The target is a bacterial protein containing a DUF4911 domain, and the sequence used here may be just one domain of it. Its binding site combines strands, neighboring helical residues and loops, and the binder is a nanobody of 118 residues.

Target sequence: MLLRYFRVDRRDIGYFRFTLEAYEGLATLSTLDAQNGIVVLSIPECFAEDVAALLTALAHEMSLTEISFSDDLALPLPLKQETHNDS

Starting nanobody: EVQLQESGGGLVQAGGSLRLSCAASGSTYSIIMMGWYRQAPGKQREVVAVILDFGATNYVDSVKGRFTISRDNAKNTVYLQMNSLKPEDTAVYYCNVILDDDDATSEWGKGTLVTVSS

This is the structural model for those sequences.
């Protein structure tokens, strides 16, 4: 099972999920941050190339930016946790 | 209102093992994702491992093969088995959950300190 992370327009999350379901559930979409449009796709390894082709096609219809797990996955932290406002 | 309680931190020698636990209480929502983050002195908080409600996992490269994340959905509890610990693993470890609510609300634990001595 592969995980790929994306930022999309929050208004497109439903379309993204619907499209994946229409293709026999090649991958499962989970929303990680609805406000900022952060989603994760759970992809069986045997479908990795099929999902890549689908994502290329989807990128023509919606804003679709892949983000990395280690460097870019900034799950919501309260704005105050890493600031001097707490002091 | 979800409350997260981490446990299992402590002092251990390099090569040793620890098991972290984090229990989520007070949630009226299912939990989409549970995870562990860590913050070493002088560094930004980084993701260590995540586990989705479907069981899919992801790990930062520096812990692959040494750490195993798991969850018990009946107890809303996430675990991190840490083997072959290195001094570089020294950090405060934070539990994180993402709720299956309309906003995908994220909640954080208070943290548990892991110190690995050489």
């Amino acid at each position: 099972m592969l995980l790929r992370y994306f930022r999309v327009d929050r208004r497109d999350i439903g379309y993204f999920r619907f499209t994946l379901e229409a293709y026999e559930g090649l991958a499962t979409l989970s929303t990680l941050d609805a406000q900022n449009g952060i989603v994760v796709l759970s992809i069986p390894e045997c479908f990795a190339e099929d999902v890549a082709a689908l994502l290329t096609a989807l990128a023509h219809e919606m804003s679709l930016t892949e983000i990395s797990f280690s460097d870019d996955l900034a799950l919501p932290l309260p704005l105050k946790q890493e600031t001097h406002n707490d002091s | 209102e979800v409350q997260l309680q981490e446990s299992g931190g402590g002092l251990v020698q390099a090569g040793g093992s620890l098991r972290l636990s984090c229990a989520a209480s007070g949630s009226t929502y299912s939990i989409i994702m549970m995870g562990w983050y860590r913050q070493a002195p002088g560094k930004q908080r980084e993701v260590v491992a995540v586990i989705l409600d479907f069981g899919a996992t992801n790990y930062v490269d520096s812990v692959k093969g040494r750490f195993t994340i798991s969850r018990d959905n009946a107890k809303n509890t996430v675990y991190l088995q840490m083997n072959s610990l290195k001094p570089e693993d020294t950090a405060v470890y934070y539990c994180n959950v993402i709720l299956d609510d309309d906003d995908a609300t994220s909640e954080w634990g208070k943290g548990t300190l892991v110190t690995v001595s050489s």

All structures and binding outcomes here are computer predictions rather than measurements. Residues are numbered sequentially along each chain, not by an antibody convention. Every mutation is in the nanobody, and each variant is built on and compared with the template, the best design so far.

Q: What happens with leucine 52 to tyrosine, asparagine 58 to serine and alanine 104 to aspartate? In CDR2, Leu52 rests on the target's Leu3 and Asn58 on its Phe69, while Ala104 in CDR3 lies against its Thr31 and Leu32.

A: The variant ranks far lower, and no reliable complex emerges. Adding polar groups at packed positions may be costly, but the three effects cannot be separated.

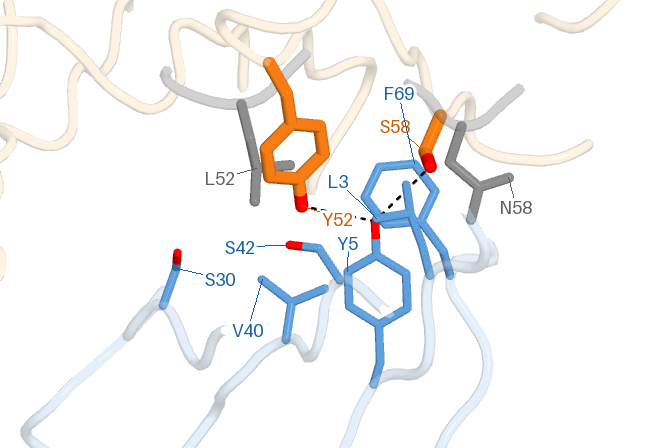
Leucine 52 to tyrosine and asparagine 58 to serine near the target's Leu3, Tyr5 and Phe69, with old side chains gray, new ones orange and target residues blue. Each close-up shows one of several predicted models, with close polar atoms joined by dashes; the text follows the consensus of the predictions, so the two can differ.

Q: How does serine 106 to aspartate fare? This CDR3 serine only grazes the target's Pro76.

A: The calculation strongly disfavors it and cannot place the nanobody with confidence. So light a contact hardly explains this, though a charge may be unwelcome beside the target's nonpolar loop.

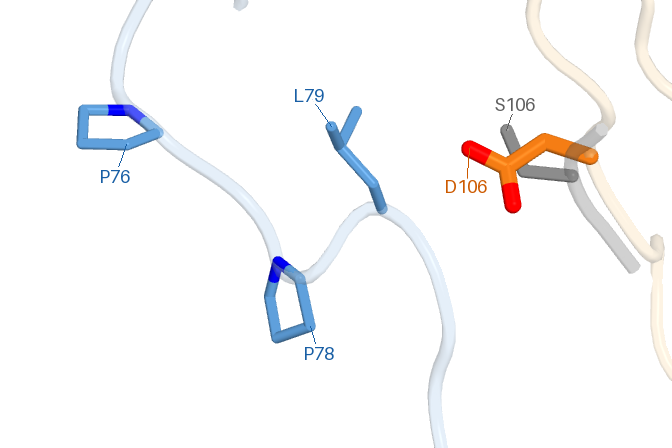
Serine 106 to aspartate, with the target's Pro76, Pro78 and Leu79.

Q: What about asparagine 58 to valine alone, where the asparagine leans on the target's Phe69?

A: It is predicted to impair binding severely, leaving the binding mode uncertain. Valine might seem a natural partner for an aromatic ring, so the result suggests that asparagine's shape or polar tip matters here.

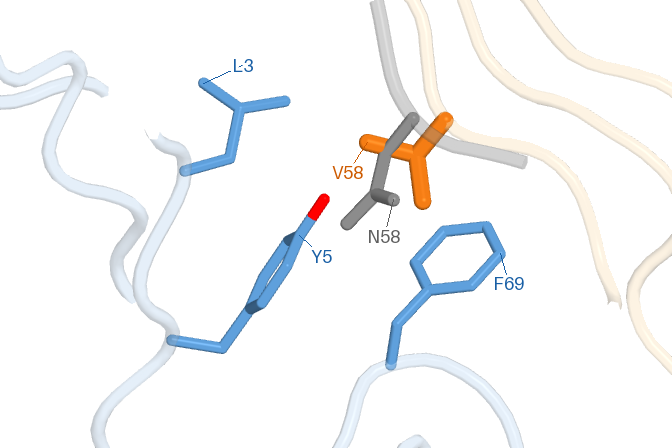
Asparagine 58 to valine beside the target's Leu3, Tyr5 and Phe69.

Q: What comes of combining asparagine 58 to phenylalanine, tyrosine 59 to tryptophan and aspartate 103 to arginine? Asn58 contacts the target's Phe69, its neighbor Tyr59 brushes the same ring, and Asp103 in CDR3 makes a backbone-to-backbone hydrogen bond with the target's Ala34.

A: This variant ranks far below the template, with no dependable arrangement of the chains. Larger rings could crowd the target's Phe69, and the charge reversal could also hurt, but neither is tested alone.

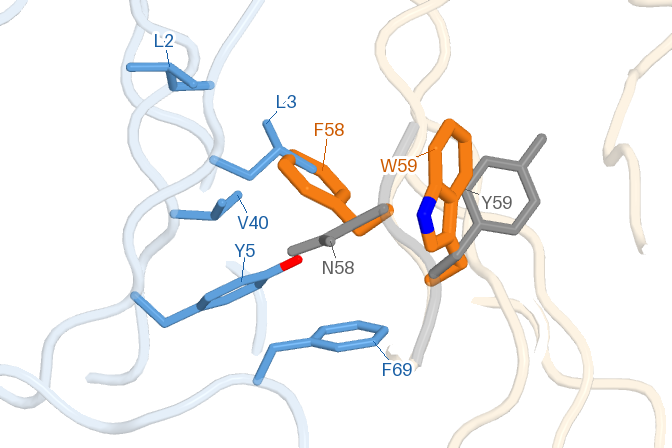
Asparagine 58 to phenylalanine and tyrosine 59 to tryptophan, overlaid on the template's pose near the target's Leu3, Tyr5 and Phe69.

Q: Does alanine 104 to isoleucine make a difference? The alanine sits against the target's Thr31 and Leu32.

A: The ranking is essentially unchanged, and the template stays. Ile104 keeps those contacts and also reaches the target's Ala34. There is apparently room for it, but little reward for the extra hydrophobic surface.

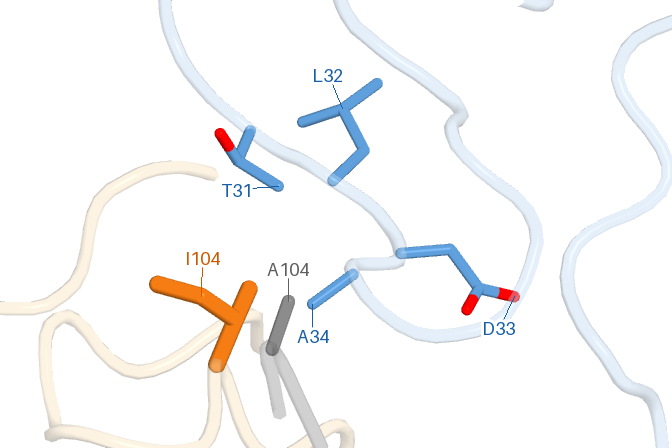
Alanine 104 to isoleucine, with the target's Thr31, Leu32 and Ala34.

Q: What is the effect of phenylalanine 54 to aspartate? This CDR2 ring has no lasting contact with the target.

A: The mutation is predicted to improve binding, and the variant becomes the template. Asp54 hydrogen bonds to the target's Ser42, although the framework's Trp108 loses its packing against the target's Leu77. The gain probably comes from replacing an idle hydrophobic group with an acceptor that reaches a hydroxyl on the strand.

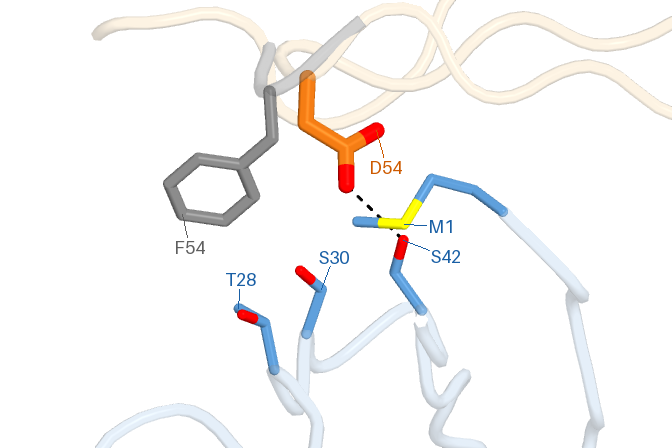
Phenylalanine 54 to aspartate near the target's Met1, Ser30 and Ser42.

Q: How does the design respond to methionine 33 to valine? Met33, in CDR1, presses on the target's Leu32.

A: It ranks much lower. Val33 still touches that leucine, but the nanobody shifts, and its Val47 and Ala104 lose contact with the target's Ala74 and Leu32, respectively. A short, branched side chain may be unable to keep the spacing that the longer, flexible methionine allows.

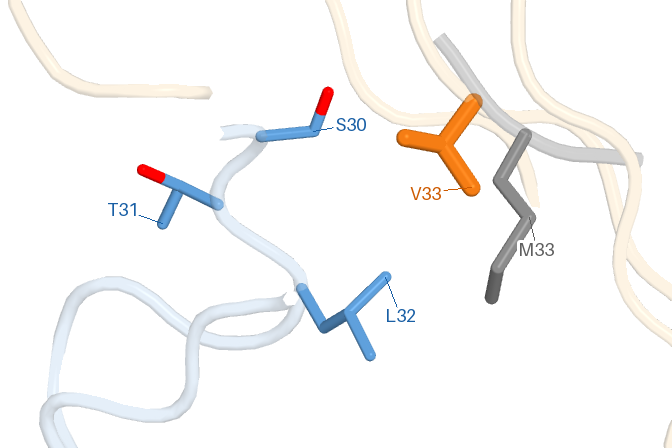
Methionine 33 to valine, with the target's Ser30, Thr31 and Leu32.

Q: And methionine 33 to valine together with aspartate 53 to serine and alanine 104 to glycine? Met33 and Ala104 both meet the target's Leu32, Ala104 also touches its Thr31, and Asp53 in CDR2 has no regular partner on the target.

A: The combination is heavily disfavored, and its placement is unreliable. Val33 is costly alone and could account for this, so little is learned about the other two mutations.

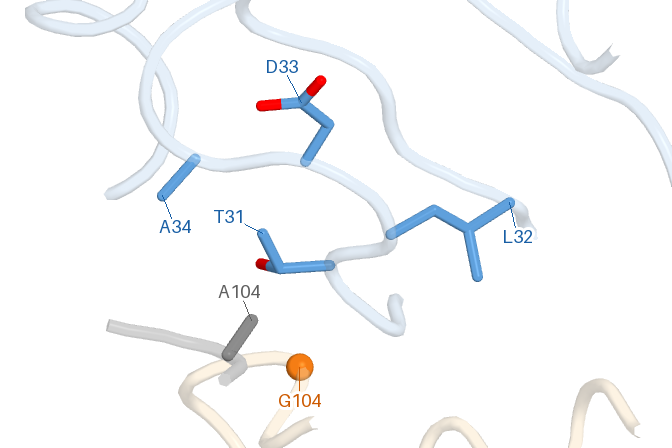
Alanine 104 to glycine beside the target's Thr31, Leu32 and Ala34.

Q: What does asparagine 58 to methionine do? In the present template, Asn58 hydrogen bonds to the target's Tyr5 as well as touching its Phe69.

A: The calculation ranks it far lower and settles on no convincing complex. Methionine can pack against a ring but is a poor substitute for an amide in a hydrogen bond. As with valine, the loss of a compact polar group is a plausible cause.

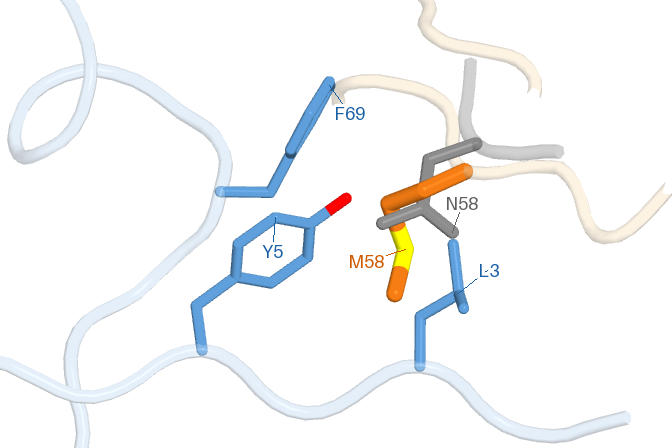
Asparagine 58 to methionine, with the target's Leu3, Tyr5 and Phe69.

Q: Where do methionine 33 to valine, aspartate 54 to phenylalanine and alanine 104 to glycine lead? Met33 contacts the target's Leu32, Asp54 bonds to its Ser42, and Ala104 lies on its Thr31 and Leu32.

A: Together they are predicted to impair binding greatly, and no trustworthy pose results. The variant undoes the favored Asp54 and includes the disfavored Val33, which again obscures the glycine's effect.

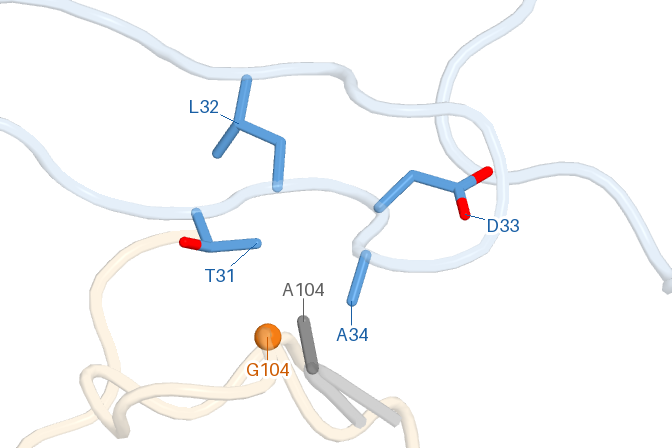
Alanine 104 to glycine near the target's Thr31, Leu32 and Asp33.

Q: What follows from isoleucine 98 to leucine? This CDR3 residue packs against the target's Leu32.

A: The variant falls far down the ranking, with no well-defined docking. The two side chains are equally large and similarly hydrophobic, so shape is the likely issue. Leucine branches farther from the backbone, which may put bulk where there is little room.

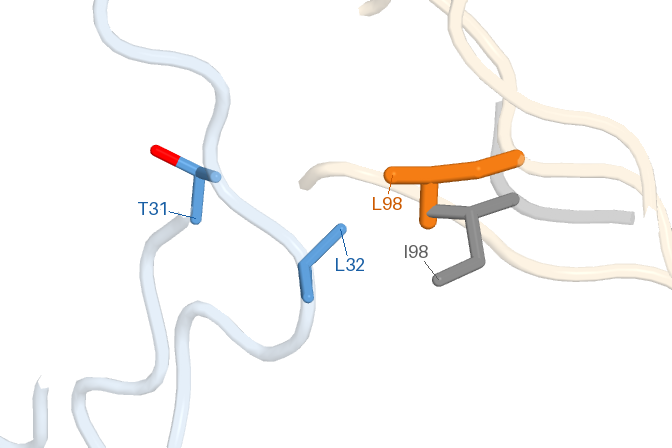
Isoleucine 98 to leucine, with the target's Thr31 and Leu32.

Q: How is alanine 56 to tryptophan received? Ala56, in CDR2, nestles against the target's Met1 and Leu3.

A: It is strongly disfavored, and the complex cannot be modelled confidently. A space suited to a methyl group probably cannot hold an indole ring.

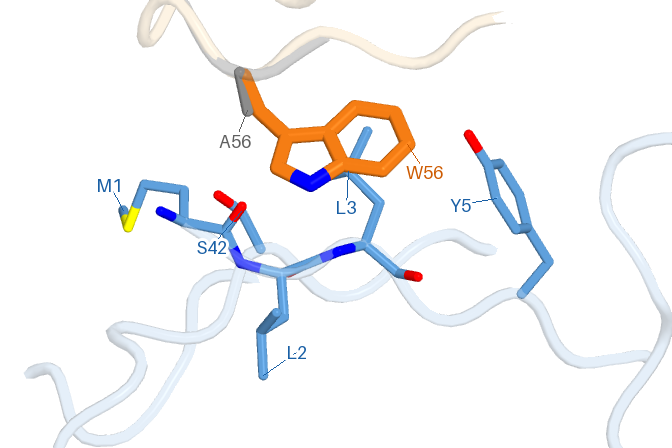
Alanine 56 to tryptophan, overlaid on the template's pose near the target's Met1, Leu3 and Tyr5.

Q: What about alanine 56 to leucine, at the same contact with the target's Met1 and Leu3?

A: This variant ranks lower, though less drastically. Leu56 keeps both contacts, but the nanobody's Asp54 loses its bond to the target's Ser42, and its Val47 leaves the target's Ala74. Extra bulk seems to hold CDR2 away from the strands, consistent with the larger penalty for tryptophan.

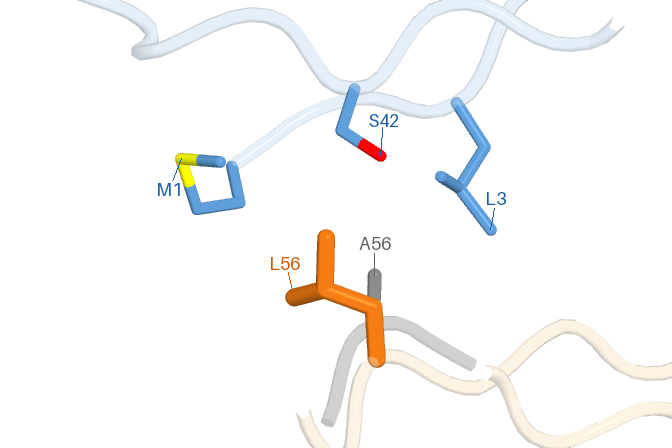
Alanine 56 to leucine beside the target's Met1, Leu3 and Ser42.

Q: What happens with aspartate 54 to serine, where the aspartate hydrogen bonds to the target's Ser42?

A: The mutation is predicted to impair binding. Ser54 finds no stable partner, and the nanobody's Val47 loses the target's Ala74, although its Trp108 regains the target's Leu77. Serine is probably too short to make the bond, suggesting that Asp54 does more than simply remove an exposed ring.

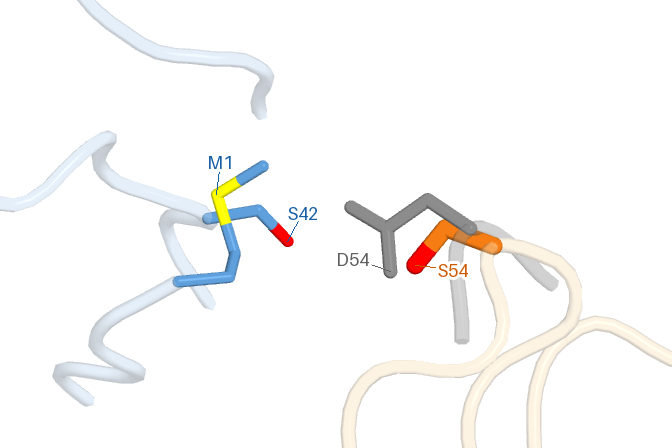
Aspartate 54 to serine, with the target's Met1 and Ser42.

Q: How do asparagine 58 to aspartate, aspartate 103 to glutamate and alanine 104 to glycine fare together? Asn58 engages the target's Tyr5 and Phe69, Asp103 bonds through its backbone to the target's Ala34, and Ala104 rests on the target's Thr31 and Leu32.

A: The calculation favors this variant, and all three mutations enter the template. Asp58, shaped much like asparagine, keeps the hydrogen bond and the packing. Glu103 retains the backbone bond and adds a salt bridge to the target's Arg10, plausibly thanks to its longer reach. Gly104 only skims the target's Thr31, Leu32 and Asp33. The salt bridge is an appealing explanation, but no single mutation can be credited.

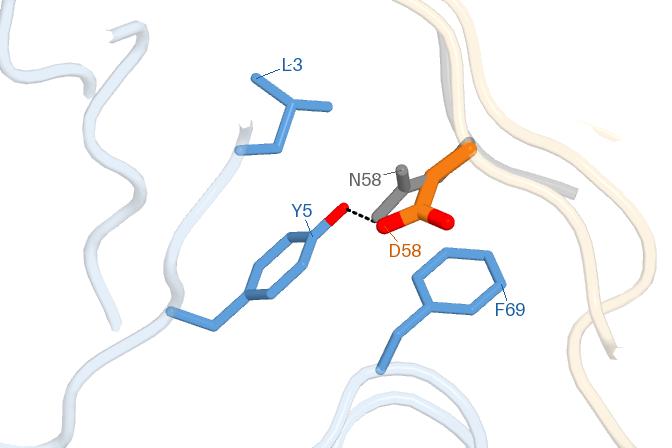
Asparagine 58 to aspartate, with the target's Leu3, Tyr5 and Phe69.

Q: What results from serine 30 to proline, aspartate 58 to asparagine and glutamate 103 to aspartate? Ser30, in CDR1, has no consistent target contact, while Asp58 meets the target's Tyr5 and Phe69, and Glu103 its Arg10 and Ala34.

A: The variant ranks lower. Pro30 has no steady contact either, and Asn58 keeps the same partners. Asp103 holds the backbone bond but lacks the salt bridge. That fits a useful role for glutamate, although the proline or the lost charge at position 58 could contribute.

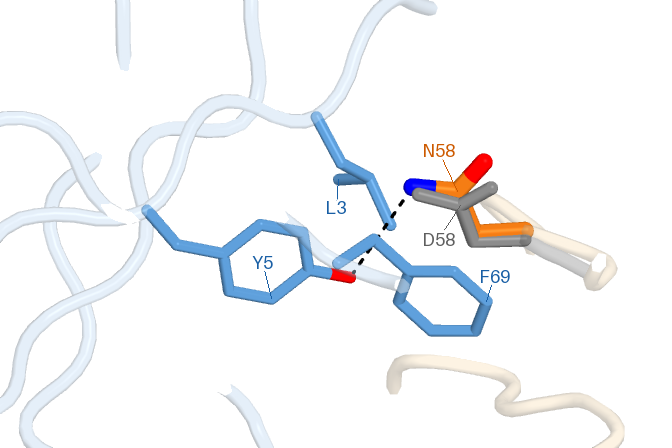
Aspartate 58 to asparagine near the target's Leu3, Tyr5 and Phe69.

Q: What does isoleucine 98 to valine bring, given that the isoleucine lies against the target's Leu32?

A: It is predicted to improve binding and is carried into the template. Val98 keeps that contact, while the framework gains others: Arg45 packs on the target's Leu77, and Trp108 touches the target's Pro78 and hydrogen bonds to the backbone of its Pro76. Unlike leucine, valine preserves isoleucine's branching next to the backbone, and its smaller size may let the target's loop settle closer.

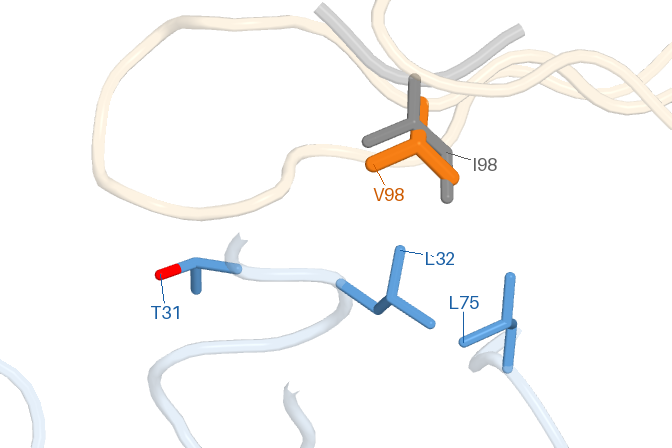
Isoleucine 98 to valine, with the target's Thr31, Leu32 and Leu75.

Q: What is the outcome of glycine 104 to tryptophan? The glycine lightly touches the target's Thr31, Leu32 and Asp33.

A: It is sharply disfavored. Trp104 packs on the target's Thr31 and Ala34, but the neighboring Glu103 loses both its salt bridge and its backbone bond, and the nanobody's Trp108 loses its bond to the target's Pro76. Although isoleucine fits here in an earlier template, the indole seems large enough to displace CDR3.

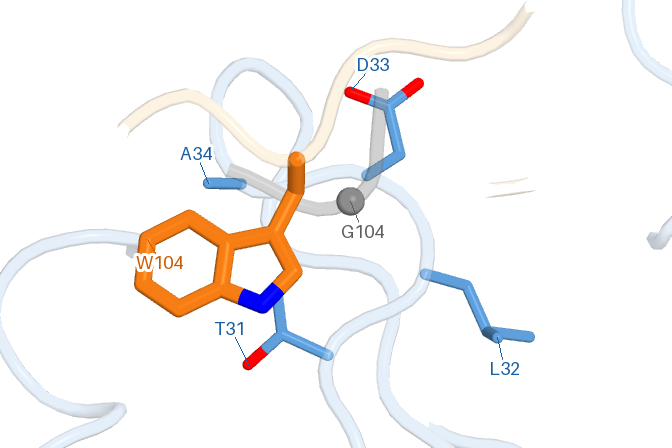
Glycine 104 to tryptophan beside the target's Thr31, Leu32 and Ala34.

Q: What about leucine 52 to phenylalanine, alanine 56 to glycine and glycine 104 to leucine? Leu52 and Ala56 both contact the target's Leu3, Ala56 also meets its Met1, and Gly104 grazes its residues 31 to 33.

A: The variant ranks much lower and yields no credible complex. A ring at position 52 and a missing methyl at 56 could spoil the fit around the target's Leu3, but Leu104 may share the responsibility.

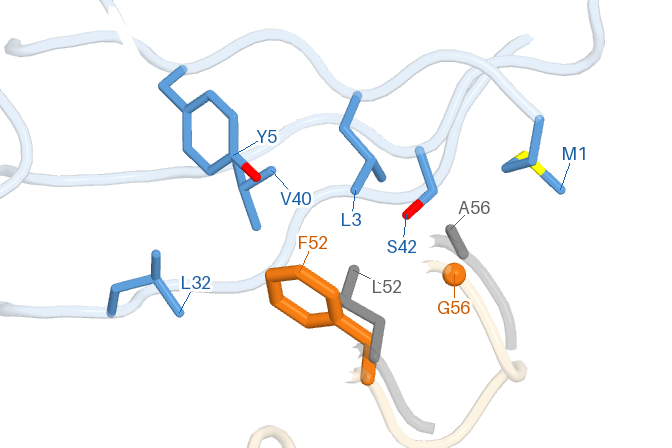
Leucine 52 to phenylalanine and alanine 56 to glycine, with the target's Met1, Leu3 and Tyr5.

The best design overall is the template carrying phenylalanine 54 to aspartate, asparagine 58 to aspartate, isoleucine 98 to valine, aspartate 103 to glutamate and alanine 104 to glycine. It ranks far higher than the starting nanobody, and its interface is predicted with confidence.

Final nanobody: EVQLQESGGGLVQAGGSLRLSCAASGSTYSIIMMGWYRQAPGKQREVVAVILDDGATDYVDSVKGRFTISRDNAKNTVYLQMNSLKPEDTAVYYCNVVLDDDEGTSEWGKGTLVTVSS

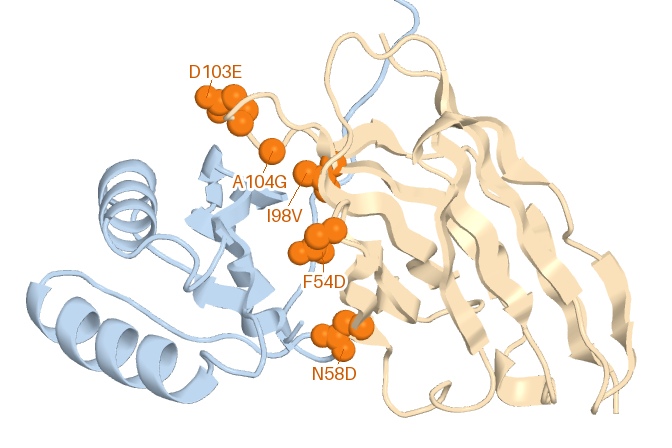
The whole final complex, with the target pale blue, the nanobody pale orange and the side chains that differ from the start as orange spheres.

For this target, the predictions favor closely fitted hydrophobic contacts with well-placed acidic groups around them. The target's Leu32 is best met by the binder's flexible Met33 and small, branched Val98, and its Leu3 by the binder's Leu52 and Ala56. The binder's Val47 and Val50 cover the target's Phe69, while framework residues Tyr37, Arg45 and Trp108 hold the target's loop from Leu75 to Pro78.

Among polar contacts, the predictions favor an aspartate at binder position 54 to reach the target's Ser42, and aspartate or asparagine at 58 for its Tyr5. Glutamate at 103 pairs with the target's Arg10 and keeps the backbone bond to its Ala34, though its benefit is seen only alongside other mutations. Binder position 104 accepts glycine, alanine or isoleucine in the templates where they fare well or make no difference.

The binder changes to avoid, by these calculations, are valine at 33, larger side chains at 56, hydrophobic replacements at 58, leucine at 98, tryptophan at 104 and aspartate at 106. None of the variants that add hydrophobic bulk ranks higher than its template.